User: One leucine stands out at this site: greasy, close to the end of the target's chain, with a threonine right beside it. The target is bacteriophage lambda head decoration protein D, and the binder is a nanobody. Here are both chains.

Target: MVSPVLNERFYNGAFLVSEANGTRSRDTVLMKNTGSTDLVLDAGLVLATLTADGSAVPFDNAGTDGSETATCILYGQAIVPAGGEKRVTIVSRDAEVNASELVWADGVDDAGKAAALADLLTQGIVAR

Starting nanobody: QVQLVESGGGLVQPGGSLRLSCAASGIIGDILIMGWYRQAPGKQRELVARSYSSGYIIYADSVKGRFTISRDNDKSTVYLQMNSLKPEDTAVYYCNIKWLPPGSRRGDESWGQGTQVTVSS

The two are predicted to dock like this:
């Protein structure tokens, strides 16, 4: 069975090629939204964890608060309500991923993507 | 056993310069990331600069244009040239190296002992 065609968002785990021992590569993390609009985040989005509290945000290679270091990948689509927070499923270790299926926040260039993939490799997440 | 030795810290007047060095020994595998972090008393450790094996470099906003990270891969050494130093740069500076050991699925990491930089008038 093939995935739906054009304009479909990514399915949960579509970026995964394999993961250690079933789902041992997965975890949960808190995402917070201090903004005034909902955050709608796609599966495969590369995430970072903030130094101050360990909550996850989209990877941003221009950041200085921990967002500049990729630590995990969003497993499925998530909506983080404005002014709220949500616990989301992530892939944080010991997985092989399809690099072309990963999703990136606006503003992350090719050099930033390469840096993020090196970060993820230190976690045992290999992009092919 | 992996050892990271920082040097080059000291006391300097505002506007002055220092060059930090971090020499790594005992690393077996591919070095992925070399970086400098700092911690002032009562504060959390923060990123100063990071150099990826690809050549990509990240600087904290507070040091852009004043600090330059560089590396000598043959000597497993990372440097931090610190110019136009300010009192707020006063901290213990730590070297950090992440590498991929042969046959390992995960990277490994080591920290130096730290070197004090004090900028005072």
């Amino acid at each position: 069975m093939v995935s739906p065609v054009l304009n479909e968002r990514f399915y949960n785990g579509a970026f995964l090629v394999s993961e250690a021992n079933g789902t041992r590569s997965r975890d949960t993390v808190l995402m917070k939204n201090t903004g005034s609009t909902d955050l709608v985040l796609d599966a495969g989005l590369v995430l970072a964890t903030l130094t101050a509290d360990g909550s996850a945000v989209p990877f941003d290679n221009a950041g200085t608060d921990g967002s500049e270091t990729a630590t995990c990948i969003l497993y499925g689509q998530a909506i983080v309500p404005a002014g709220g927070e949500k616990r989301v499923t992530i892939v944080s270790r010991d997985a092989e991923v399809n690099a072309s299926e990963l999703v990136w926040a606006d503003g992350v260039d090719d050099a930033g993507k390469a840096a993020a993939l090196a970060d993820l490799l230190t976690q045992g997440i290999v992009a092919r | 056993q992996v050892q990271l030795v920082e040097s080059g810290g000291g006391l300097v007047q505002p506007g002055g310069s220092l060059r930090l060095s971090c020499a790594a020994s005992g690393i077996i595998g591919d070095i992925l990331i070399m970086g400098w972090y700092r911690q002032a008393p009562g504060k959390q450790r923060e990123l100063v600069a990071r150099s990826y094996s690809s050549g990509y470099i990240i600087y904290a906003d507070s040091v852009k244009g004043r600090f330059t990270i560089s590396r000598d891969n043959d000597k497993s050494t990372v440097y931090l040239q610190m110019n136009s130093l300010k009192p707020e740069d006063t901290a213990v500076y730590y070297c950090n190296i992440k590498w991929l050991p042969p046959g390992s699925r995960r990277g490994d990491e080591s920290w130096g002992q730290g070197t004090q930089v004090t900028v005072s008038s």

What holds them together, and how do we know?

Model: Everything here, structures and outcomes alike, is computed by a structure prediction model; no assay has measured any of it. Residues are numbered sequentially along each chain. The leucine is the target's L121, and the binder's L32 (CDR1) and L100 (CDR3) pack against it. From CDR2, Y52 and Y56 cover the target's helical alanines, while R50 reaches T69. In CDR3, R106 pairs with D94. This starting design is the first reference.

User: Take Y56 in CDR2. It hydrogen-bonds to the target's N61 and packs on N61, A111, G112 and A115. Claim: the Y56L variant and the reference bind the target about equally. True or false?

Model: False; the variant is predicted to bind worse, so the reference stays. The model doesn't settle on a placement for L56, so no new contacts can be read. Leucine is greasy enough for the alanines but cannot hydrogen-bond to N61, which probably contributes to the loss.

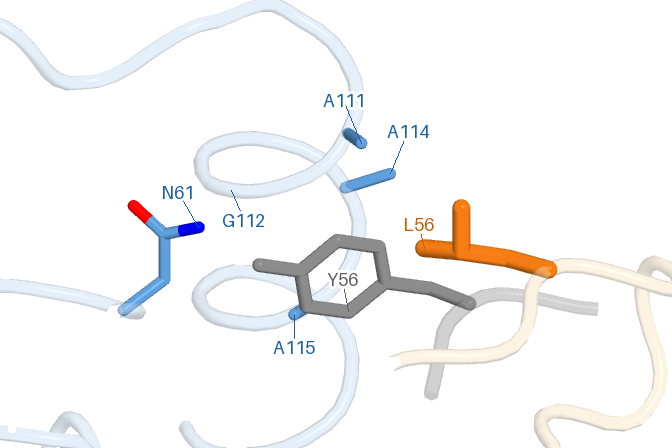
Y56L, with the old side chain in gray, the new one in orange and target residues including N61, A111 and A115 in blue. These views use one predicted model apiece and draw its polar contacts as dashes; the text follows the consensus of the predictions, so the two can differ.

User: The next candidate combines R50K, Y56R and R106H. R50 hydrogen-bonds to T69, Y56 makes the contacts above, and R106 forms a salt bridge with D94 while sitting near the like-charged R93. Does the trio strengthen or weaken the complex?

Model: It weakens it, by a wide margin in the prediction, and the reference is unchanged. None of the three new side chains is placed reliably. A charged arginine may suit the alanines under position 56 poorly, but the three effects can't be separated here.

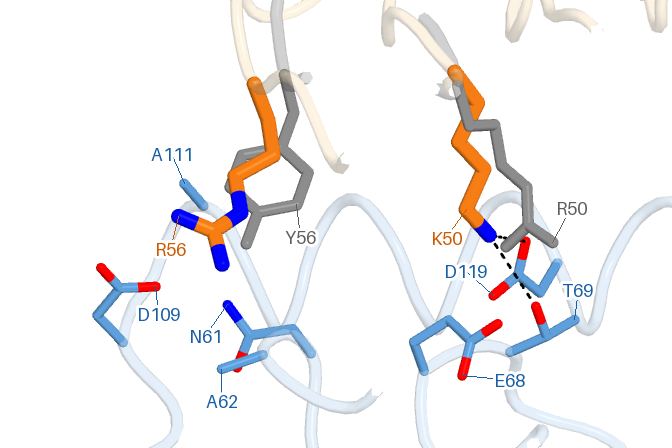
Y56R and R50K, shown with target residues including N61, E68, T69, A111 and D119.

User: Back to Y56 alone, with its N61 hydrogen bond and its packing on the helix. Should Y56H be avoided?

Model: Yes, predicted binding drops, and the reference stays. H56 still packs on A111 and A115, but the hydrogen bond to N61 is gone. As with leucine, losing that bond is a likely part of the cost.

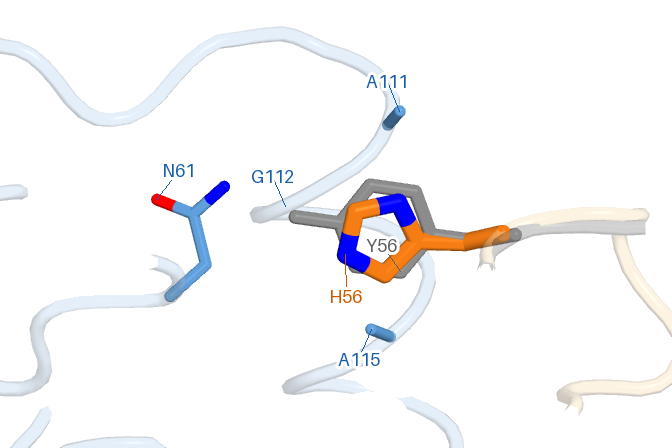
Y56H, shown with the target's N61, A111, G112 and A115.

User: Now Y56H comes with L100F and R105G. L100 packs on L121, and R105 only grazes D94, L121 and G124. Would you expect this candidate to destabilise the complex?

Model: Yes, the complex is likely destabilised, and severely; the reference holds. The new residues have no dependable positions. Y56H alone was already predicted to be harmful, and the larger drop suggests the added mutations don't help, though L100F and R105G can't be judged separately.

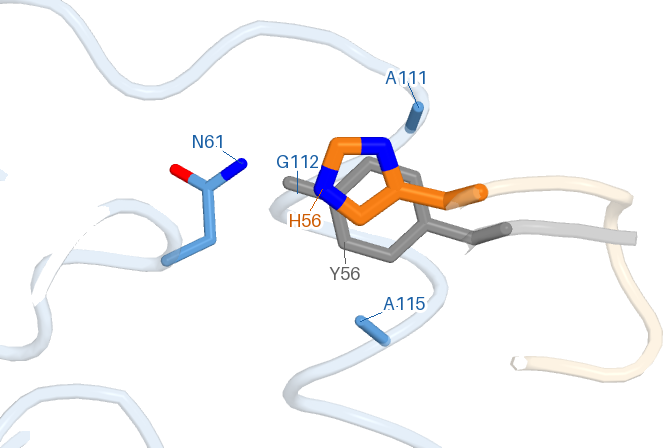
Y56H from the three-mutation candidate, shown with the target's N61, A111, G112 and A115.

User: Y52, also in CDR2, packs on A115, A118 and D119 and hydrogen-bonds to D119. Consider Y52D with Y56M and R106K; Y56 and R106 still make their original contacts. Claim: this variant and the reference bind about equally. True or false?

Model: False; it is predicted to bind far worse, and the reference remains. The modelled interface is too uncertain to show what replaces the old contacts. One plausible problem is that D52 puts a negative charge near the target's own D119, but the other two mutations may share the blame.

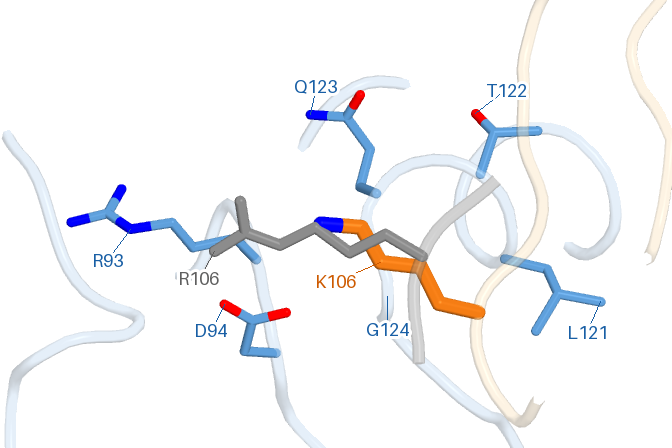
R106K, shown with target residues including R93, D94, L121 and Q123.

User: G107, in CDR3, has no side chain; its backbone hydrogen-bonds with the backbone of T122. Does G107S strengthen or weaken the complex?

Model: It is predicted to weaken it, so G107 stays in the reference. S107 has no trustworthy placement. Serine is small, yet even a small side chain may crowd a spot where the two backbones meet.

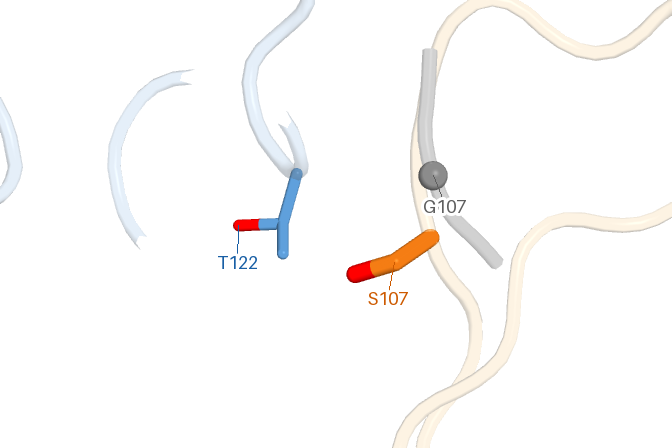
G107S, shown with the target's T122.

User: Another trio: R50P, Y52W and R106L. The old residues bond to T69, cover A115, A118 and D119, and pair with D94, respectively. Should this combination be avoided?

Model: Yes, predicted binding falls sharply, and the reference is kept. The model gives no clear view of the new contacts. Proline lacks the charged, hydrogen-bonding side chain of arginine, which may hurt at position 50, but nothing here isolates it from the other two.

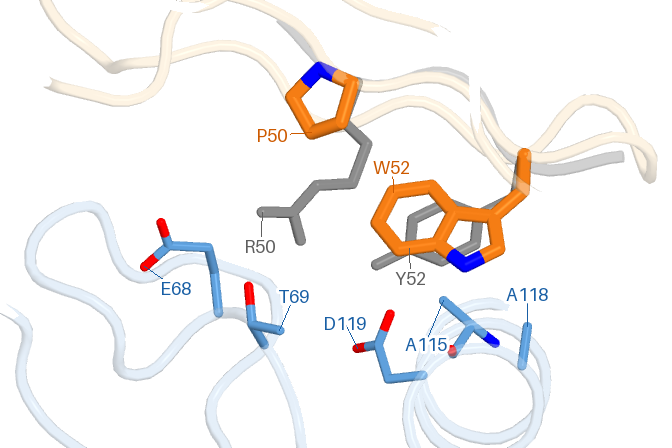
Y52W and R50P, laid onto the earlier design's pose, with the target's E68, T69, A115, A118 and D119.

User: Now R50K by itself, where R50 hydrogen-bonds to T69. Would you expect it to destabilise the complex?

Model: No, the complex is likely stabilised, and R50K is carried into the new reference. K50 keeps a hydrogen bond to T69, adds one to the backbone of E68, and forms a salt bridge with D119. That opposite-charge pairing is the likely gain. R106 also no longer sits close to R93.

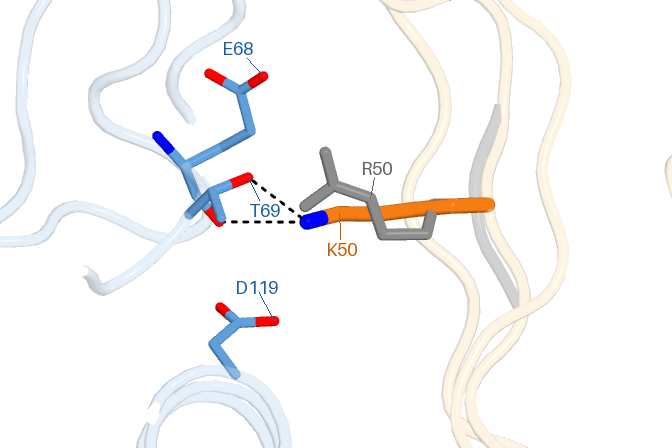
R50K, shown with the target's E68, T69 and D119.

User: With K50 in place, try Y52M, R105N and R106N. Y52 packs on A115, A118 and D119 and bonds to D119; R105 grazes L121 and G124; R106 pairs with D94 and packs on Q123 and G124. Claim: variant and reference bind about equally. True or false?

Model: False; the variant is predicted to bind much worse, and the reference stands. No new contact can be assigned with confidence. Methionine is greasy but has neither the ring nor the hydroxyl of tyrosine, a likely handicap at position 52, though the arginine changes are tangled up with it.

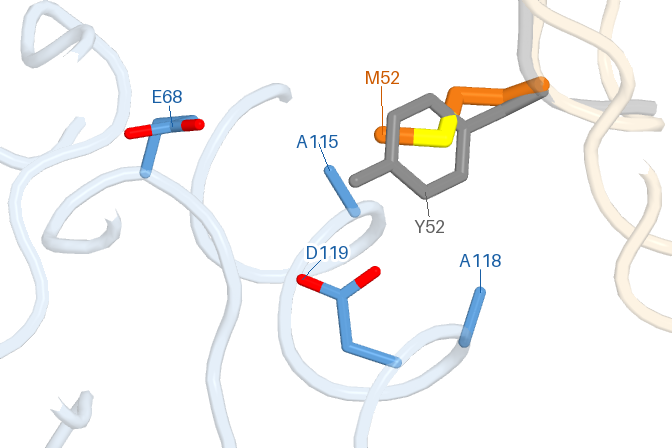
Y52M, laid onto the earlier design's pose, with the target's E68, A115, A118 and D119.

User: Next, I57T, I58K and K98R together. I57 has no steady contact, I58 brushes N61 and E68, and K98 packs on T122. Does this strengthen or weaken the complex?

Model: It is predicted to strengthen it, and all three mutations join the reference. K58 hydrogen-bonds to N61 and to the backbone of E68. R98 still packs on T122 and now hydrogen-bonds to it. The framework residues E46 and L47 also pack on T64, and L47 gains a backbone-to-backbone hydrogen bond there. Polar side chains probably suit these polar neighbours better than isoleucine did, but the gain belongs to the group.

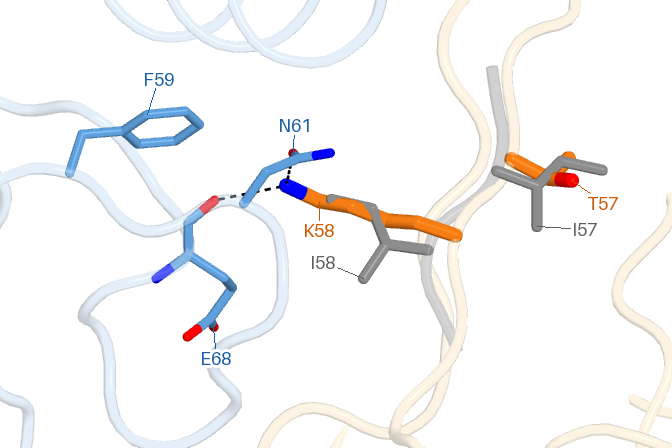
I58K and I57T, shown with the target's F59, N61 and E68.

User: The following candidate has I33S in CDR1 plus P102E and D108E in CDR3. I33 lightly touches A118, D119 and T122; P102 and D108 have no steady contact. Should it be avoided?

Model: No, it is predicted to boost binding, and the trio enters the reference. Little of this is direct: S33 and E102 have no steady contact, and E108 only skims T122. Elsewhere, R106 packs on Q123 and the G107 backbone bonds with that of L121, while K50 loses its bond to T69 and R98 its bond to T122. The contacts don't fully explain the improvement.

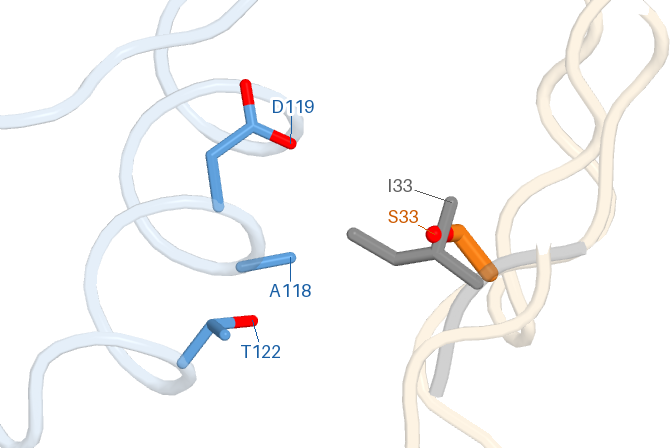
I33S, shown with the target's A118, D119 and T122.

User: Try Y56F, R98E and R105I. Y56 bonds to N61 and packs on A111 and A115, R98 packs on T122, and R105 skims E96, L121 and G124. Would you expect this to destabilise the complex?

Model: Yes, strongly so in the prediction, and the reference stays. The new side chains can't be located reliably. Phenylalanine keeps the ring but can't make tyrosine's hydrogen bond to N61, a plausible part of the loss. R98E and R105I may matter as much.

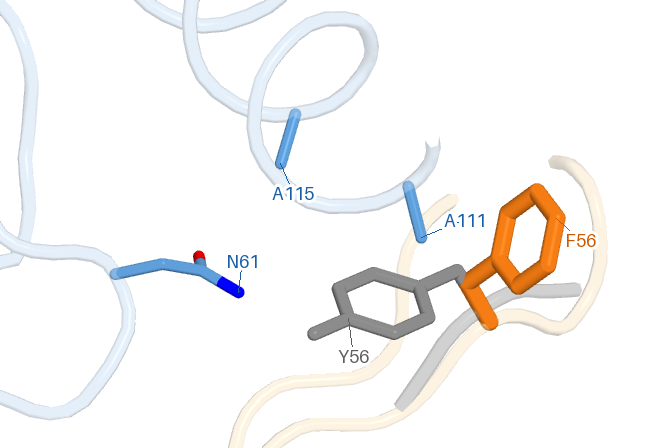
Y56F, laid onto the earlier design's pose, with the target's N61, A111 and A115.

User: G107 again, its backbone now bonded to that of L121. Claim: the G107M variant and the reference bind about equally. True or false?

Model: False; the variant is predicted to bind far worse, and glycine remains. M107 has no settled position. Methionine is much bulkier than glycine, so crowding is the likely reason, in line with the serine result.

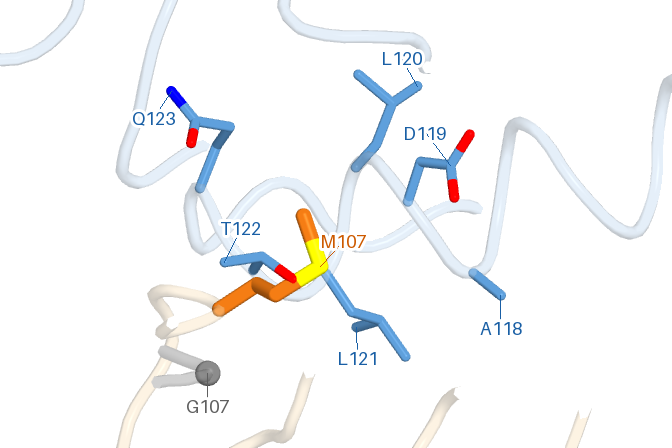
G107M, laid onto the earlier design's pose, with target residues including D119, L121 and T122.

User: Y52V, R98K and E108V come next. Y52 has its packing on A115, A118 and D119 and its bond to D119, R98 packs on T122, and E108 barely reaches T122. Does this strengthen or weaken the complex?

Model: It weakens it greatly by prediction, leaving the reference as it was. The replacement contacts are unresolved. Valine is far smaller than tyrosine and can't hydrogen-bond through its side chain, so it probably covers the helix poorly, but the mutations weren't separated.

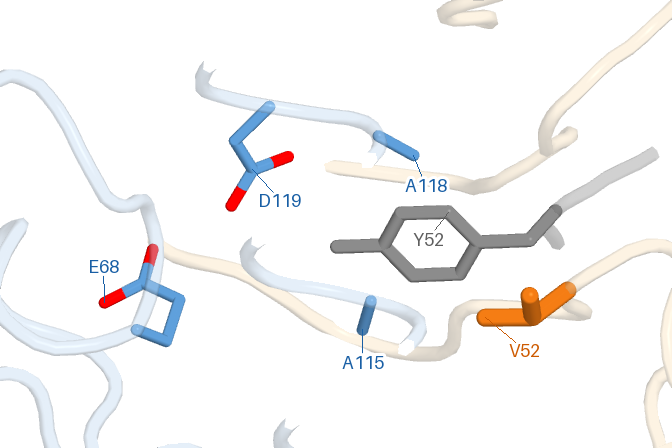
Y52V, shown with the target's E68, A115, A118 and D119.

User: Now L32V, R98T and E108T. L32 packs on L121, R98 packs on T122, and E108 has that slight touch on T122. Should they be avoided?

Model: Yes, predicted binding drops, so the reference is retained. V32 packs on A118 and T122 instead of L121, T98 hardly meets T122, and T108 touches nothing steadily. R106 loses its packing on Q123 and G124, and G107 its backbone bond with L121. Smaller side chains probably cover less of the target, though no single mutation can be blamed.

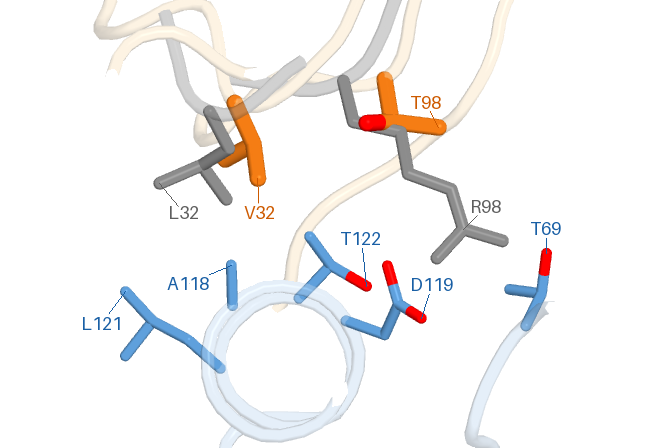
L32V and R98T, shown with target residues including A118, L121 and T122.

User: Consider Y52E, R106H and G107S. Y52 bonds to D119 and packs around it, R106 pairs with D94 and packs on Q123 and G124, and G107 bonds to L121 through its backbone. Would this destabilise the complex?

Model: Yes, likely by a lot, and the reference is unchanged. No replacement contacts can be trusted. E52 would bring a negative charge towards D119, a probable clash of like charges, but the other mutations may contribute.

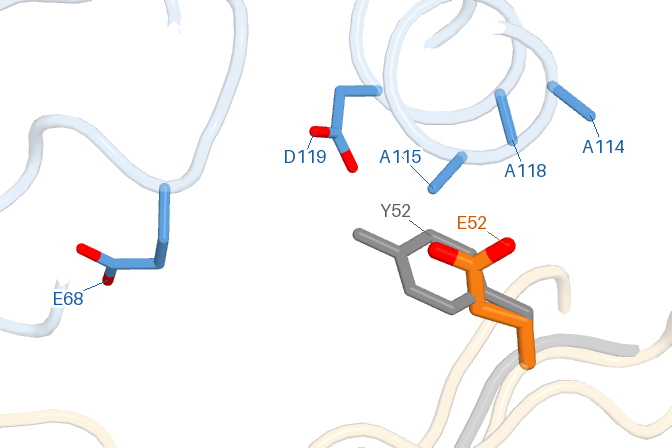
Y52E, laid onto the earlier design's pose, with target residues including A115, A118 and D119.

User: And R106G alone, giving up the salt bridge with D94 and the packing on Q123 and G124? Claim: variant and reference bind about equally. True or false?

Model: True, about equally by prediction; the reference keeps R106. G106 only grazes L121, T122 and G124, and the G107 backbone bond with L121 disappears, while L32 gains packing on T122. The salt bridge seems to add little net benefit, perhaps because the target's positive R93 lies near D94.

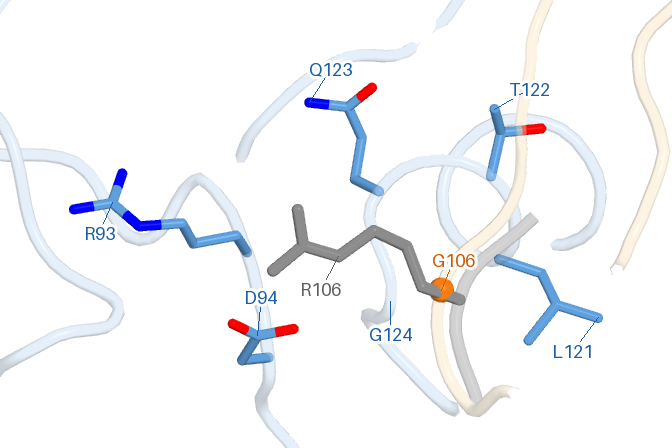
R106G, shown with target residues including R93, D94, L121 and Q123.

User: Which design comes out best overall?

Model: The reference carrying R50K, I57T, I58K, K98R, I33S, P102E and D108E. It is predicted to bind far better than the starting design.

Final nanobody: QVQLVESGGGLVQPGGSLRLSCAASGIIGDILSMGWYRQAPGKQRELVAKSYSSGYTKYADSVKGRFTISRDNDKSTVYLQMNSLKPEDTAVYYCNIRWLPEGSRRGEESWGQGTQVTVSS

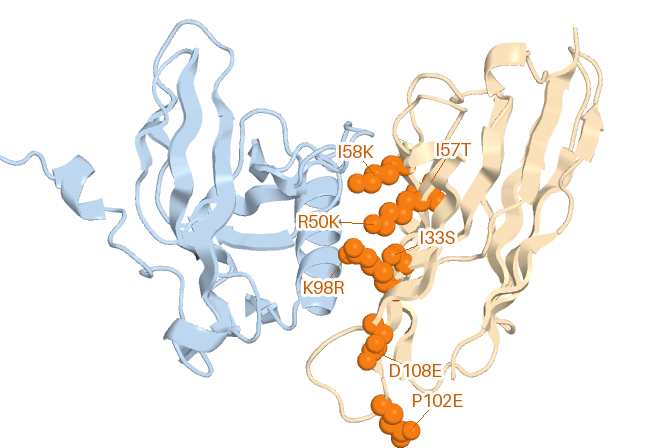
The whole final complex, with the target in pale blue, the binder in pale orange and the side chains that differ from the start as orange spheres.

User: So what does this target want from a binder?

Model: The predictions favor tyrosine at 56, to cover A111 and A115 and hydrogen-bond to N61; leucine and histidine each did worse alone. They also favor tyrosine at 52, over A115, A118 and D119. Every replacement there came with a large drop, but always alongside other mutations. Acidic residues at 52 look especially doubtful beside D119.

At 50, lysine is the clearest gain, since it was tested alone and pairs with D119. Lysine at 58 suits N61 and E68, and arginine at 98 suits T122, though their benefit was seen only as part of a group. Leucine at 32 fits greasy L121; valine appeared only in a weaker trio.

Keep glycine at 107, where the backbones meet: both serine and methionine did worse alone. Position 106 is more forgiving, since glycine matched arginine. The benefit of S33, E102 and E108 is predicted only for the three together, and its cause remains open.